# Nanobody substitutions against a DUF559 domain-containing protein

The target was a DUF559 domain-containing protein from Acidipropionibacterium virtanenii.

Target sequence: MMRAHLAALGCPLPVLQFVLRDPDGRFVSRNDFGWPDWKVVAEYDGMGKYTTLLKPGETAADAIAREKAREADIRAQGYEFTRFMAQDLRKPEKAAARLMKLLRANGYRG

Starting nanobody (binder), numbered sequentially along the chain: QVQLVESGGGSVQAGGSLRLSCAASGQTSGLINAGWFRQAPGKEREGVAALKVFSGSTYYADSVKGRFTVSLDNAKNTVYLQMNSLKPEDTALYYCAAVFLLALPGGGFLLAQYWGQGTQVTVSA

The two are predicted to dock like this:
Amino acid sequence: MMRAHLAALGCPLPVLQFVLRDPDGRFVSRNDFGWPDWKVVAEYDGMGKYTTLLKPGETAADAIAREKAREADIRAQGYEFTRFMAQDLRKPEKAAARLMKLLRANGYRG
Amino acid sequence: QVQLVESGGGSVQAGGSLRLSCAASGQTSGLINAGWFRQAPGKEREGVAALKVFSGSTYYADSVKGRFTVSLDNAKNTVYLQMNSLKPEDTALYYCAAVFLLALPGGGFLLAQYWGQGTQVTVSA
Repeated sequence: MMRAHLAALGCPLPVLQFVLRDPDGRFVSRNDFGWPDWKVVAEYDGMGKYTTLLKPGETAADAIAREKAREADIRAQGYEFTRFMAQDLRKPEKAAARLMKLLRANGYRG
Repeated sequence: QVQLVESGGGSVQAGGSLRLSCAASGQTSGLINAGWFRQAPGKEREGVAALKVFSGSTYYADSVKGRFTVSLDNAKNTVYLQMNSLKPEDTALYYCAAVFLLALPGGGFLLAQYWGQGTQVTVSA
């Protein structure tokens, strides 16, 4: 049974598992969703709200530092970064509006 | 519609192993994320393990790291949780969750999260 959903009406389809590269072609990040025409990337992080999920061999402090560094690298490429959390599935209009604001700020006209 | 069905729960002595399965059926295209949650009596539900489908990246709660392994068989649309070195503290109702992205007619997309009904795991001392 579907328990929660987010509908981003009027939002263009993302590229799934979008790979962001720097101008030299070097790997910067892979994100759940990308809108390269408007330099926006996003993650779905609904599982993280209820617990801290860690990569093997990583402490909680390591995970925080890794995510901060990753986000900084994304922003260094001129991209906006946003997250969808479990609460966004319960308040989908606000989450969709937040995404659309980022896209429109970068030239999306839809 | 997507339906998630868990199986593989049961009772086991501490130190034992169990393998949980979560079979997805229905409209299963667009799966982006899957994982396992658990809830012990009197406690809040917590995430146990998660997998990002396209990258293959796996993530674990600190309390299960090194003991549990999450995996996906794409051909069978089935997510697994291998649980080794089980402890009484692992006793809980285990839920599968999966997230799908679907394109909407006329533009936009739907991000939908589905849950199974849960399978009980009981670990005796």

All structures and outcomes described here were computed rather than measured, and real binding may differ.

## Step 1: Leu111Phe

Leu111Phe pushed predicted binding downward. In the starting design, Leu111 of the binder's CDR3 lay against target Leu6, Phe33 and Leu89. The variant could not be placed reliably on the target. Phenylalanine is also hydrophobic, but its rigid ring may have fitted this patch poorly. The starting design remained the running best.

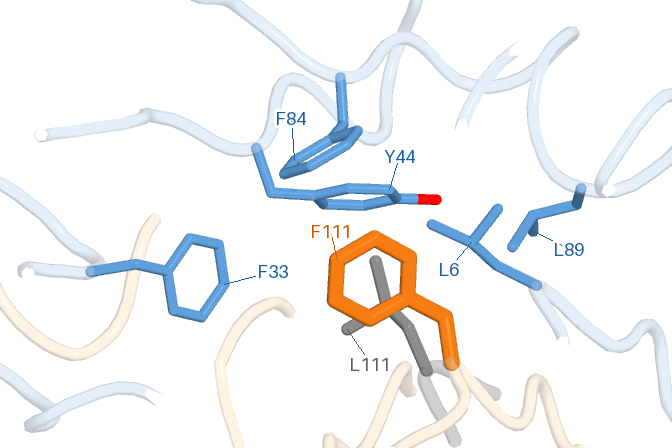
Leu111Phe near target Leu6, Phe33 and Leu89, with the old side chain in gray, the new one in orange and target residues in blue. In every panel, a dashed line is a polar contact in that particular model; the description keeps to bonds found in a majority of the models.

## Step 2: Gly108Ala

The modelled grip of the Gly108Ala variant neither tightened nor loosened appreciably. Glycine and alanine at this CDR3 position both only grazed target Cys11 and Leu13, so the added methyl group apparently gained little. Elsewhere, binder Phe37 lost contact with target Tyr50. Gly108 was retained.

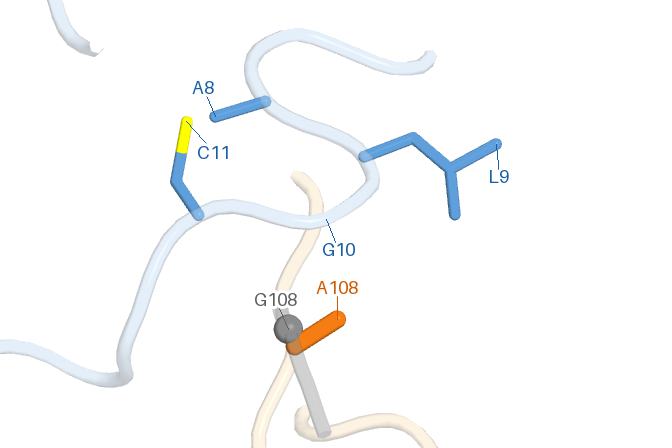
Gly108Ala beside target Ala8, Leu9, Gly10 and Cys11.

## Step 3: Leu101Phe

Bearing Leu101Phe, the binder was predicted to bind more strongly. Both side chains at this CDR3 position rested on target Pro14, Leu16 and Phe33. The broader aromatic ring probably covered that nonpolar surface more fully, although binder Phe37 again parted from target Tyr50. This variant became the running best.

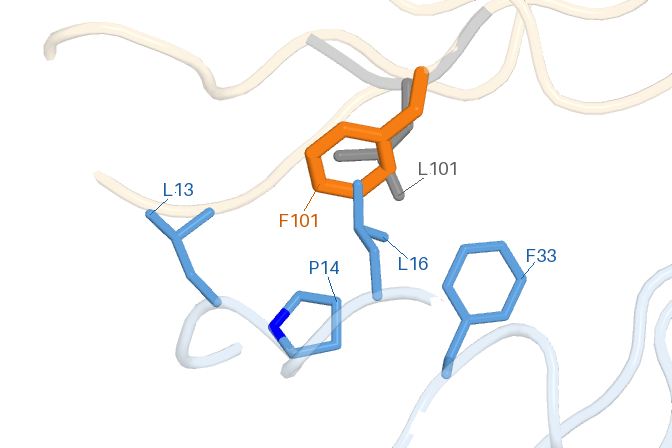
Leu101Phe with target Leu13, Pro14, Leu16 and Phe33.

## Step 4: Gln113Trp and Tyr114Glu

Gln113Trp with Tyr114Glu left the predicted hold much looser than that of the running best. In CDR3, Gln113 had made a backbone hydrogen bond with target Ala4, hydrogen-bonded to target Tyr44 and touched target Leu89, while Tyr114 lay against target Arg3. The variant had no dependable placement. Either the bulky indole or the new charge could have been responsible, and both were discarded.

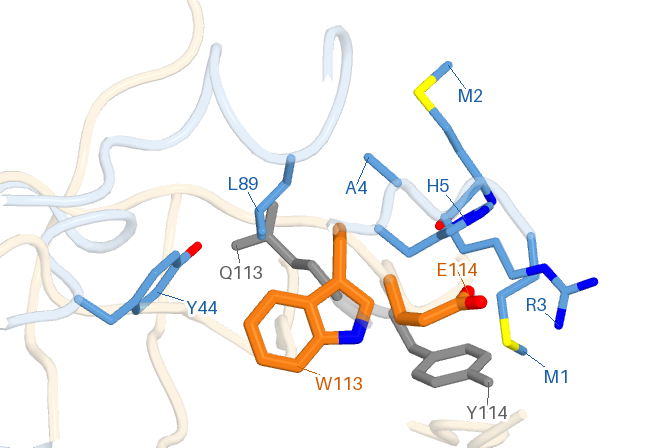
Gln113Trp and Tyr114Glu laid onto the earlier design's pose, near target Arg3, Ala4, Tyr44 and Leu89.

## Step 5: Phe101Leu and Gly108Leu

Together, Phe101Leu and Gly108Leu drove predicted binding sharply downward. Leu101 kept the same target partners but reversed step 3. In the running best, Gly108 made a backbone hydrogen bond with target Cys11; Leu108 instead leaned on target Gly10. Neighbouring binder Phe109 lost its hydrogen bond and packing with target Ala8, suggesting a displaced loop, and new contacts elsewhere did not compensate. Neither substitution was kept.

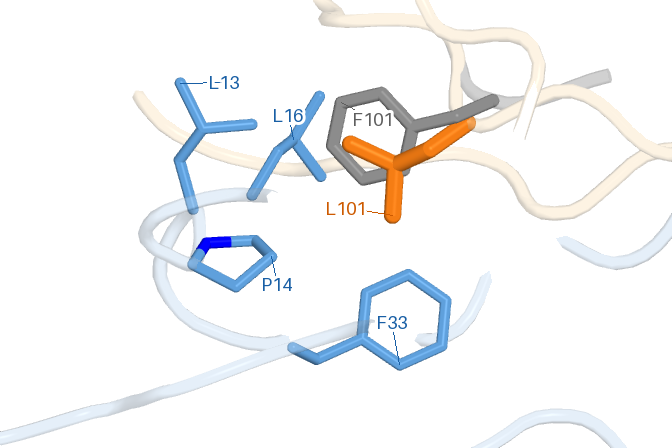
Phe101Leu among target Leu13, Pro14, Leu16 and Phe33.

## Step 6: Asn33Ala and Phe109Gly

With Asn33Ala and Phe109Gly, the modelled grip loosened greatly. Asn33 in CDR1 had only brushed target Tyr44 and Met47. Phe109 in CDR3 had nestled among target Ala8, Cys11, Pro14, Trp35 and Leu99, with a backbone hydrogen bond to Ala8. No reliable complex emerged. Removing so well embedded a ring was a plausible cause, but the substitutions were not tested separately, and both were dropped.

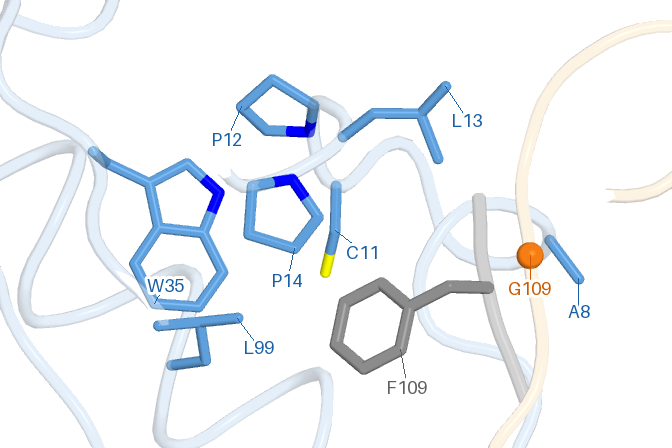
Phe109Gly with target Ala8, Cys11, Pro14, Trp35 and Leu99.

## Step 7: Leu104Phe and Leu111Met

Carrying Leu104Phe and Leu111Met in CDR3, the binder was expected to bind less strongly. Leu104 had skimmed target Leu9, whereas Phe104 found no lasting partner. Met111 preserved leucine's backbone hydrogen bond with target Leu6 and its packing on Leu6 and Phe33, and also reached target Tyr44, Phe84 and Leu89. Binder Phe109, however, lost contact with target Cys11. Methionine's wider reach was not enough to make the pair favourable, and the running best stood.

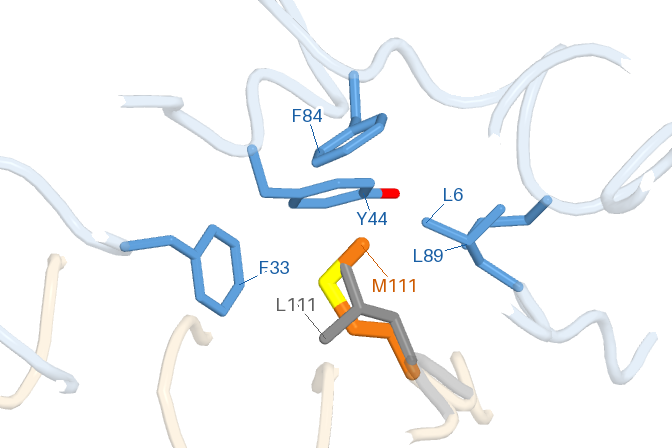
Leu111Met with target Leu6, Phe33, Tyr44, Phe84 and Leu89.

## Step 8: Gly35Ile

Gly35Ile left the predicted hold tighter than that of the running best. Gly35 in CDR1 had scarcely reached target Met47, whereas isoleucine settled against target Gly46, probably filling space that glycine left empty. Binder Phe54 gained a hydrogen bond with target Gln17 and contact with target Asp32. The gain came despite some lost contacts, including the salt bridge from binder Lys52 to target Asp32, and despite Lys52 approaching the like-charged target Arg83. Ile35 was carried forward.

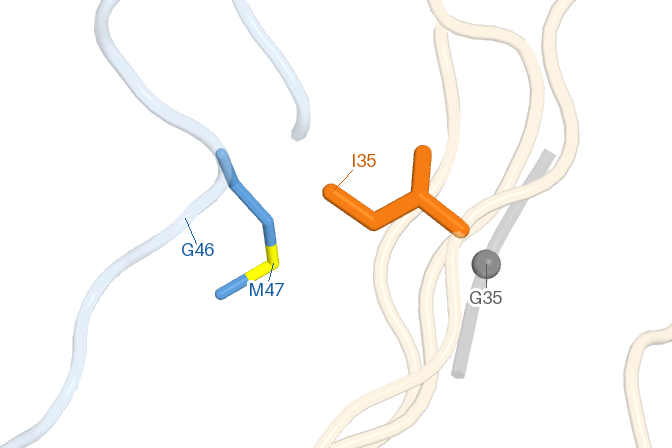
Gly35Ile next to target Gly46 and Met47.

## Step 9: Lys52Trp

Lys52Trp pushed predicted binding far downward. Lys52 in CDR2 had formed a salt bridge with target Glu43 and lain along target Met47; tryptophan kept only the Met47 contact. Binder Tyr59 also lost target Leu54 and Lys55, and binder Tyr60 lost its backbone hydrogen bond with Leu54. These losses apparently outweighed any relief from removing a positive charge near target Arg83. Lys52 was retained.

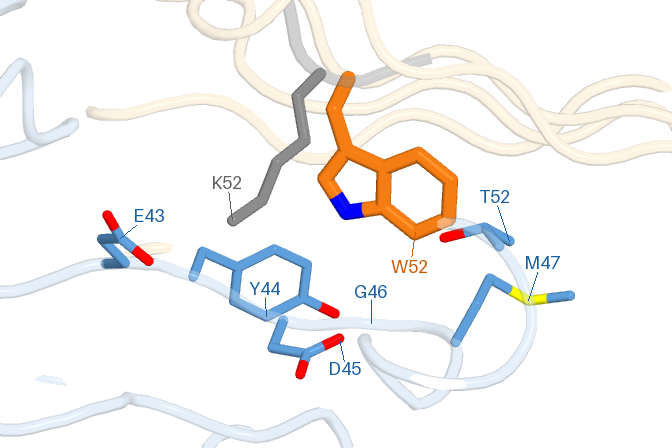
Lys52Trp near target Glu43, Asp45 and Met47.

## Step 10: Tyr114His

The predicted grip of the Tyr114His variant was essentially unchanged. Tyr114, at the end of CDR3, touched target Met1 and Met2, while histidine touched only Met1. A smaller, more polar ring thus seemed adequate beside the start of the target chain. Without a clear gain, Tyr114 stayed.

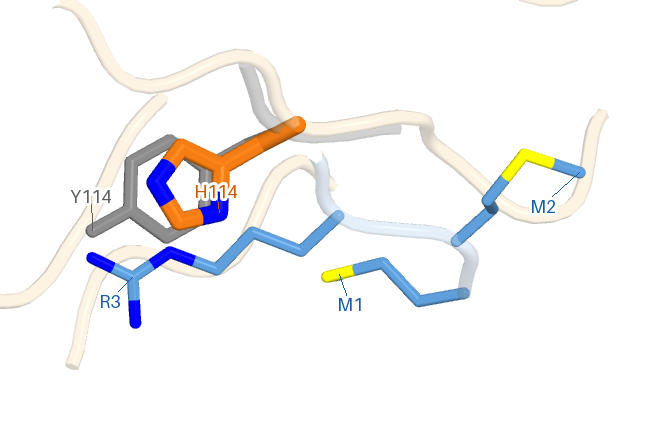
Tyr114His beside target Met1, Met2 and Arg3.

## Step 11: Gly108Trp

Bearing Gly108Trp, the binder was predicted to bind less strongly. The indole rested on target Leu9 and Gly10, but the backbone hydrogen bond with target Cys11 disappeared, as it had with Leu108. Target Leu13 lost contact with binder Ala103 and met binder Phe109 instead. Since alanine had been tolerated, bulk at this position probably disturbed the loop's close approach. Gly108 was kept.

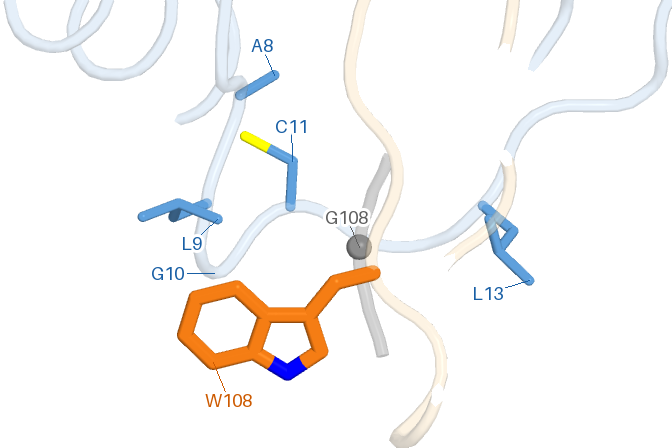
Gly108Trp with target Leu9, Gly10, Cys11 and Leu13.

## Step 12: Ala50Ile

Ala50Ile left the modelled hold far looser than that of the running best. Ala50 in CDR2 sat against target Met47, and isoleucine reached target Leu53 as well. However, binder Ile32 and Asn33 both lost target Tyr44, even as binder Lys52 regained its salt bridge with target Asp32. The branched side chain may have crowded a closely fitted spot and shifted CDR1. It was not adopted.

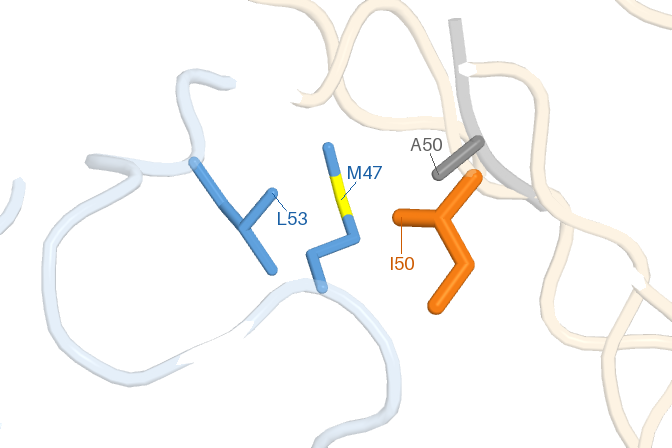
Ala50Ile beside target Met47 and Leu53.

## Step 13: Phe109Leu

Phe109Leu sent predicted binding steeply downward. Leucine kept only the contact with target Pro14, losing target Ala8, Cys11, Trp35 and Leu99 and the backbone hydrogen bond with Ala8. Binder Ile32 and Asn33 also left target Tyr44. This single substitution suggested that the pocket needed the size and flat shape of the ring, beyond hydrophobicity alone, consistent with step 6. Phe109 was retained.

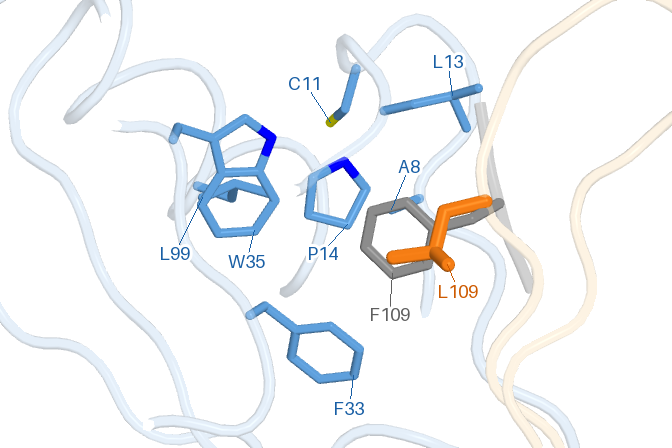
Phe109Leu among target Ala8, Cys11, Pro14, Trp35 and Leu99.

## Step 14: Gly30Asp and Leu102Phe

The modelled grip of the variant with Gly30Asp and Leu102Phe tightened. Gly30 in CDR1 had no consistent target partner, whereas Asp30 touched target Leu16. CDR3 position 102 made no lasting target contact as either leucine or phenylalanine. An aspartate meeting a leucine did not readily explain the gain, and neither substitution could be credited alone. Both entered the running best.

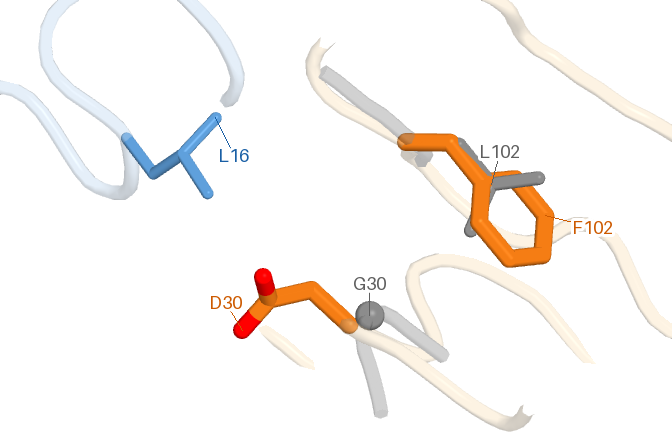
Gly30Asp and Leu102Phe, shown with target Leu16.

## Step 15: Ile35Leu

With Ile35Leu, the binder was expected to bind less strongly. In the running best, Ile35 touched both target Gly46 and Met47; leucine kept only Met47, although binder Leu111 gained packing on target Leu6. The isomers differ in where they branch, and isoleucine's branch near the backbone probably suited the surface at Gly46 better. Ile35 stayed.

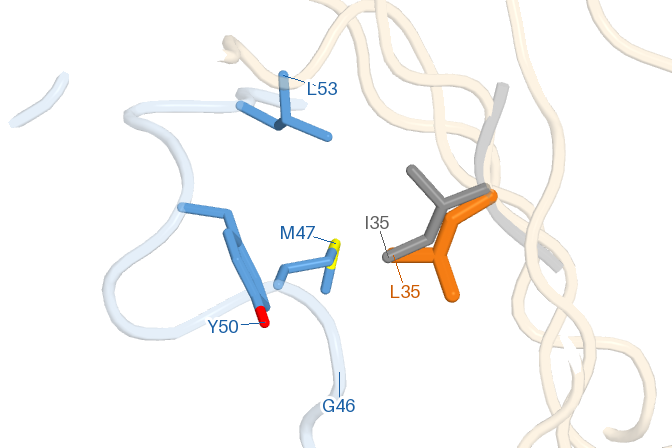
Ile35Leu near target Gly46, Met47, Tyr50 and Leu53.

## Step 16: Ala103Glu and Leu111Ser

Ala103Glu with Leu111Ser left the predicted hold much looser than that of the running best. In CDR3, Ala103 had rested on target Leu13, and Leu111 had lain against target Phe33 while making a backbone hydrogen bond with target Leu6. The variant could not be positioned with confidence. Both substitutions put polar groups at nonpolar contacts, so either could have been costly. Neither was kept.

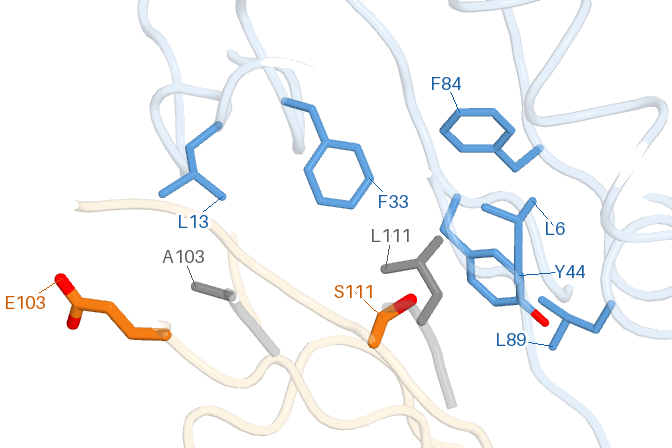
Leu111Ser and Ala103Glu laid onto the earlier design's pose, near target Leu6, Leu13 and Phe33.

## Step 17: Leu104Asn and Tyr114Ala

Leu104Asn and Tyr114Ala together pushed predicted binding downward. Asn104 gave up leucine's faint contact with target Leu9, and Ala114 kept target Met2 but lost Met1. Along CDR3, binder Phe109 and Leu111 lost their backbone hydrogen bonds with target Ala8 and Leu6, and binder Leu110 lost target Ala7. The pairing of the two backbones appeared to slacken, though which substitution caused this was unresolved. The running best was unchanged.

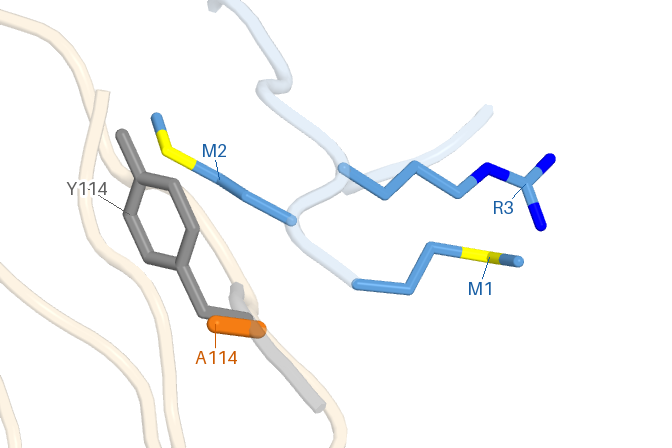
Tyr114Ala beside target Met1, Met2 and Arg3.

## Step 18: Gly107Phe

The predicted grip of the Gly107Phe variant loosened greatly. Gly107 in CDR3 had only lightly touched target Gly10 and Cys11, and the variant yielded no trustworthy pose. Glycine permits backbone angles that other residues resist, so the loop may have needed that freedom or lacked room for a ring. Gly107 was retained.

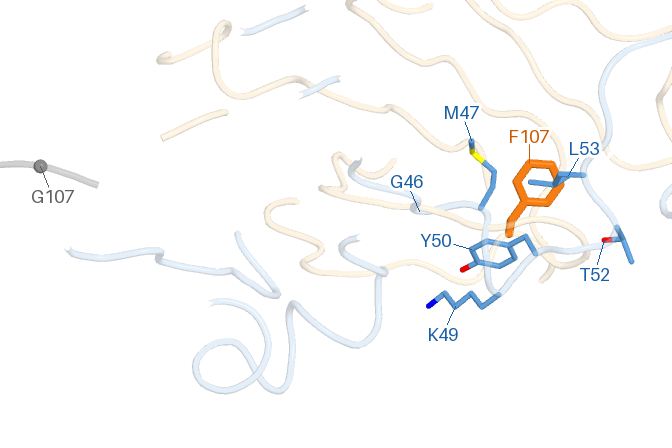
Gly107Phe laid onto the earlier design's pose, with target Gly46, Met47, Tyr50 and Leu53.

## Step 19: Phe54Tyr and Tyr59Met

Bearing Phe54Tyr and Tyr59Met in CDR2, the binder was predicted to bind less strongly. Tyr54 kept target Gln17 and Asp32 and added target Arg30 and Asn31, but lost Phe54's contact with target Leu16 and its hydrogen bond with Gln17. Met59 touched the same target residues as Tyr59: Met47, Leu53, Leu54 and Lys55. Binder Lys52 lost its salt bridge with target Glu43, and binder Ile32 left target Tyr44. These losses may explain the decline, but could not be assigned to either substitution. Both were dropped.

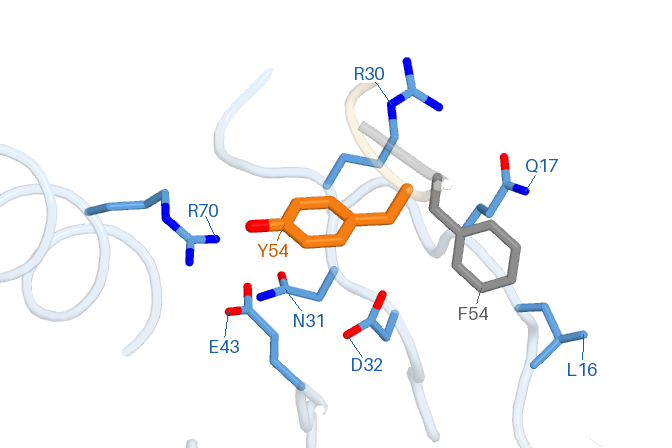
Phe54Tyr with target Leu16, Gln17, Arg30, Asn31 and Asp32.

## Final design

The best design overall came from step 14 and carried Gly30Asp, Gly35Ile, Leu101Phe and Leu102Phe. It was predicted to bind far more strongly than the starting design, with a confidently modelled interface.

Final sequence: QVQLVESGGGSVQAGGSLRLSCAASGQTSDLINAIWFRQAPGKEREGVAALKVFSGSTYYADSVKGRFTVSLDNAKNTVYLQMNSLKPEDTALYYCAAVFFFALPGGGFLLAQYWGQGTQVTVSA

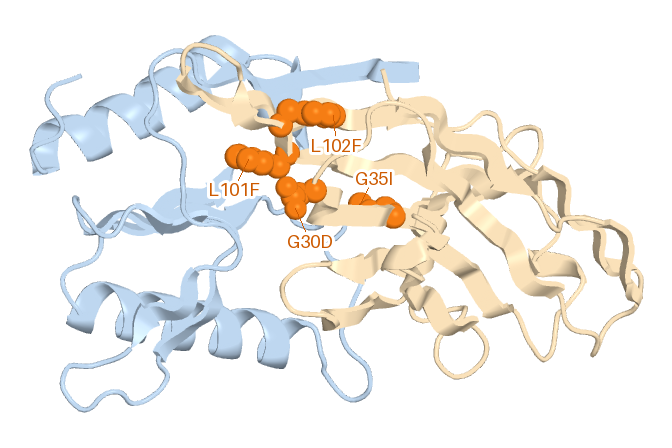
The whole final complex, with the target in pale blue, the binder in pale orange and the side chains that differ from the start as orange spheres.

## What the predictions favoured against this target

The predictions favoured a largely hydrophobic CDR3 whose backbone, at binder positions 108, 109, 111, 113 and 115, hydrogen-bonded along the target from Cys11 to Met1. Phenylalanine was preferred to leucine at binder position 109, in the pocket containing target Trp35 and Leu99, and at 101, over target Pro14, Leu16 and Phe33. Leucine remained the choice at binder position 111, while 114 accepted tyrosine or histidine.

Around target Glu43 to Met47, the predictions favoured isoleucine at binder position 35, a small alanine at 50 and a salt-bridging lysine at 52. Binder Phe54, Tyr59 and Tyr60 extended the interface to target Gln17 and Leu54. Binder Asp30 and Phe102 were supported only as a pair.

The predictions argued against bulky side chains at binder positions 50, 107 and 108, a ring at 111, and loss of the ring at 109 or the charge at 52. Polar residues at 103 and 111 were also disfavoured, though only tested together. Extra contacts at a substituted residue generally did not improve predicted binding when they came at the cost of existing backbone hydrogen bonds or neighbouring packing.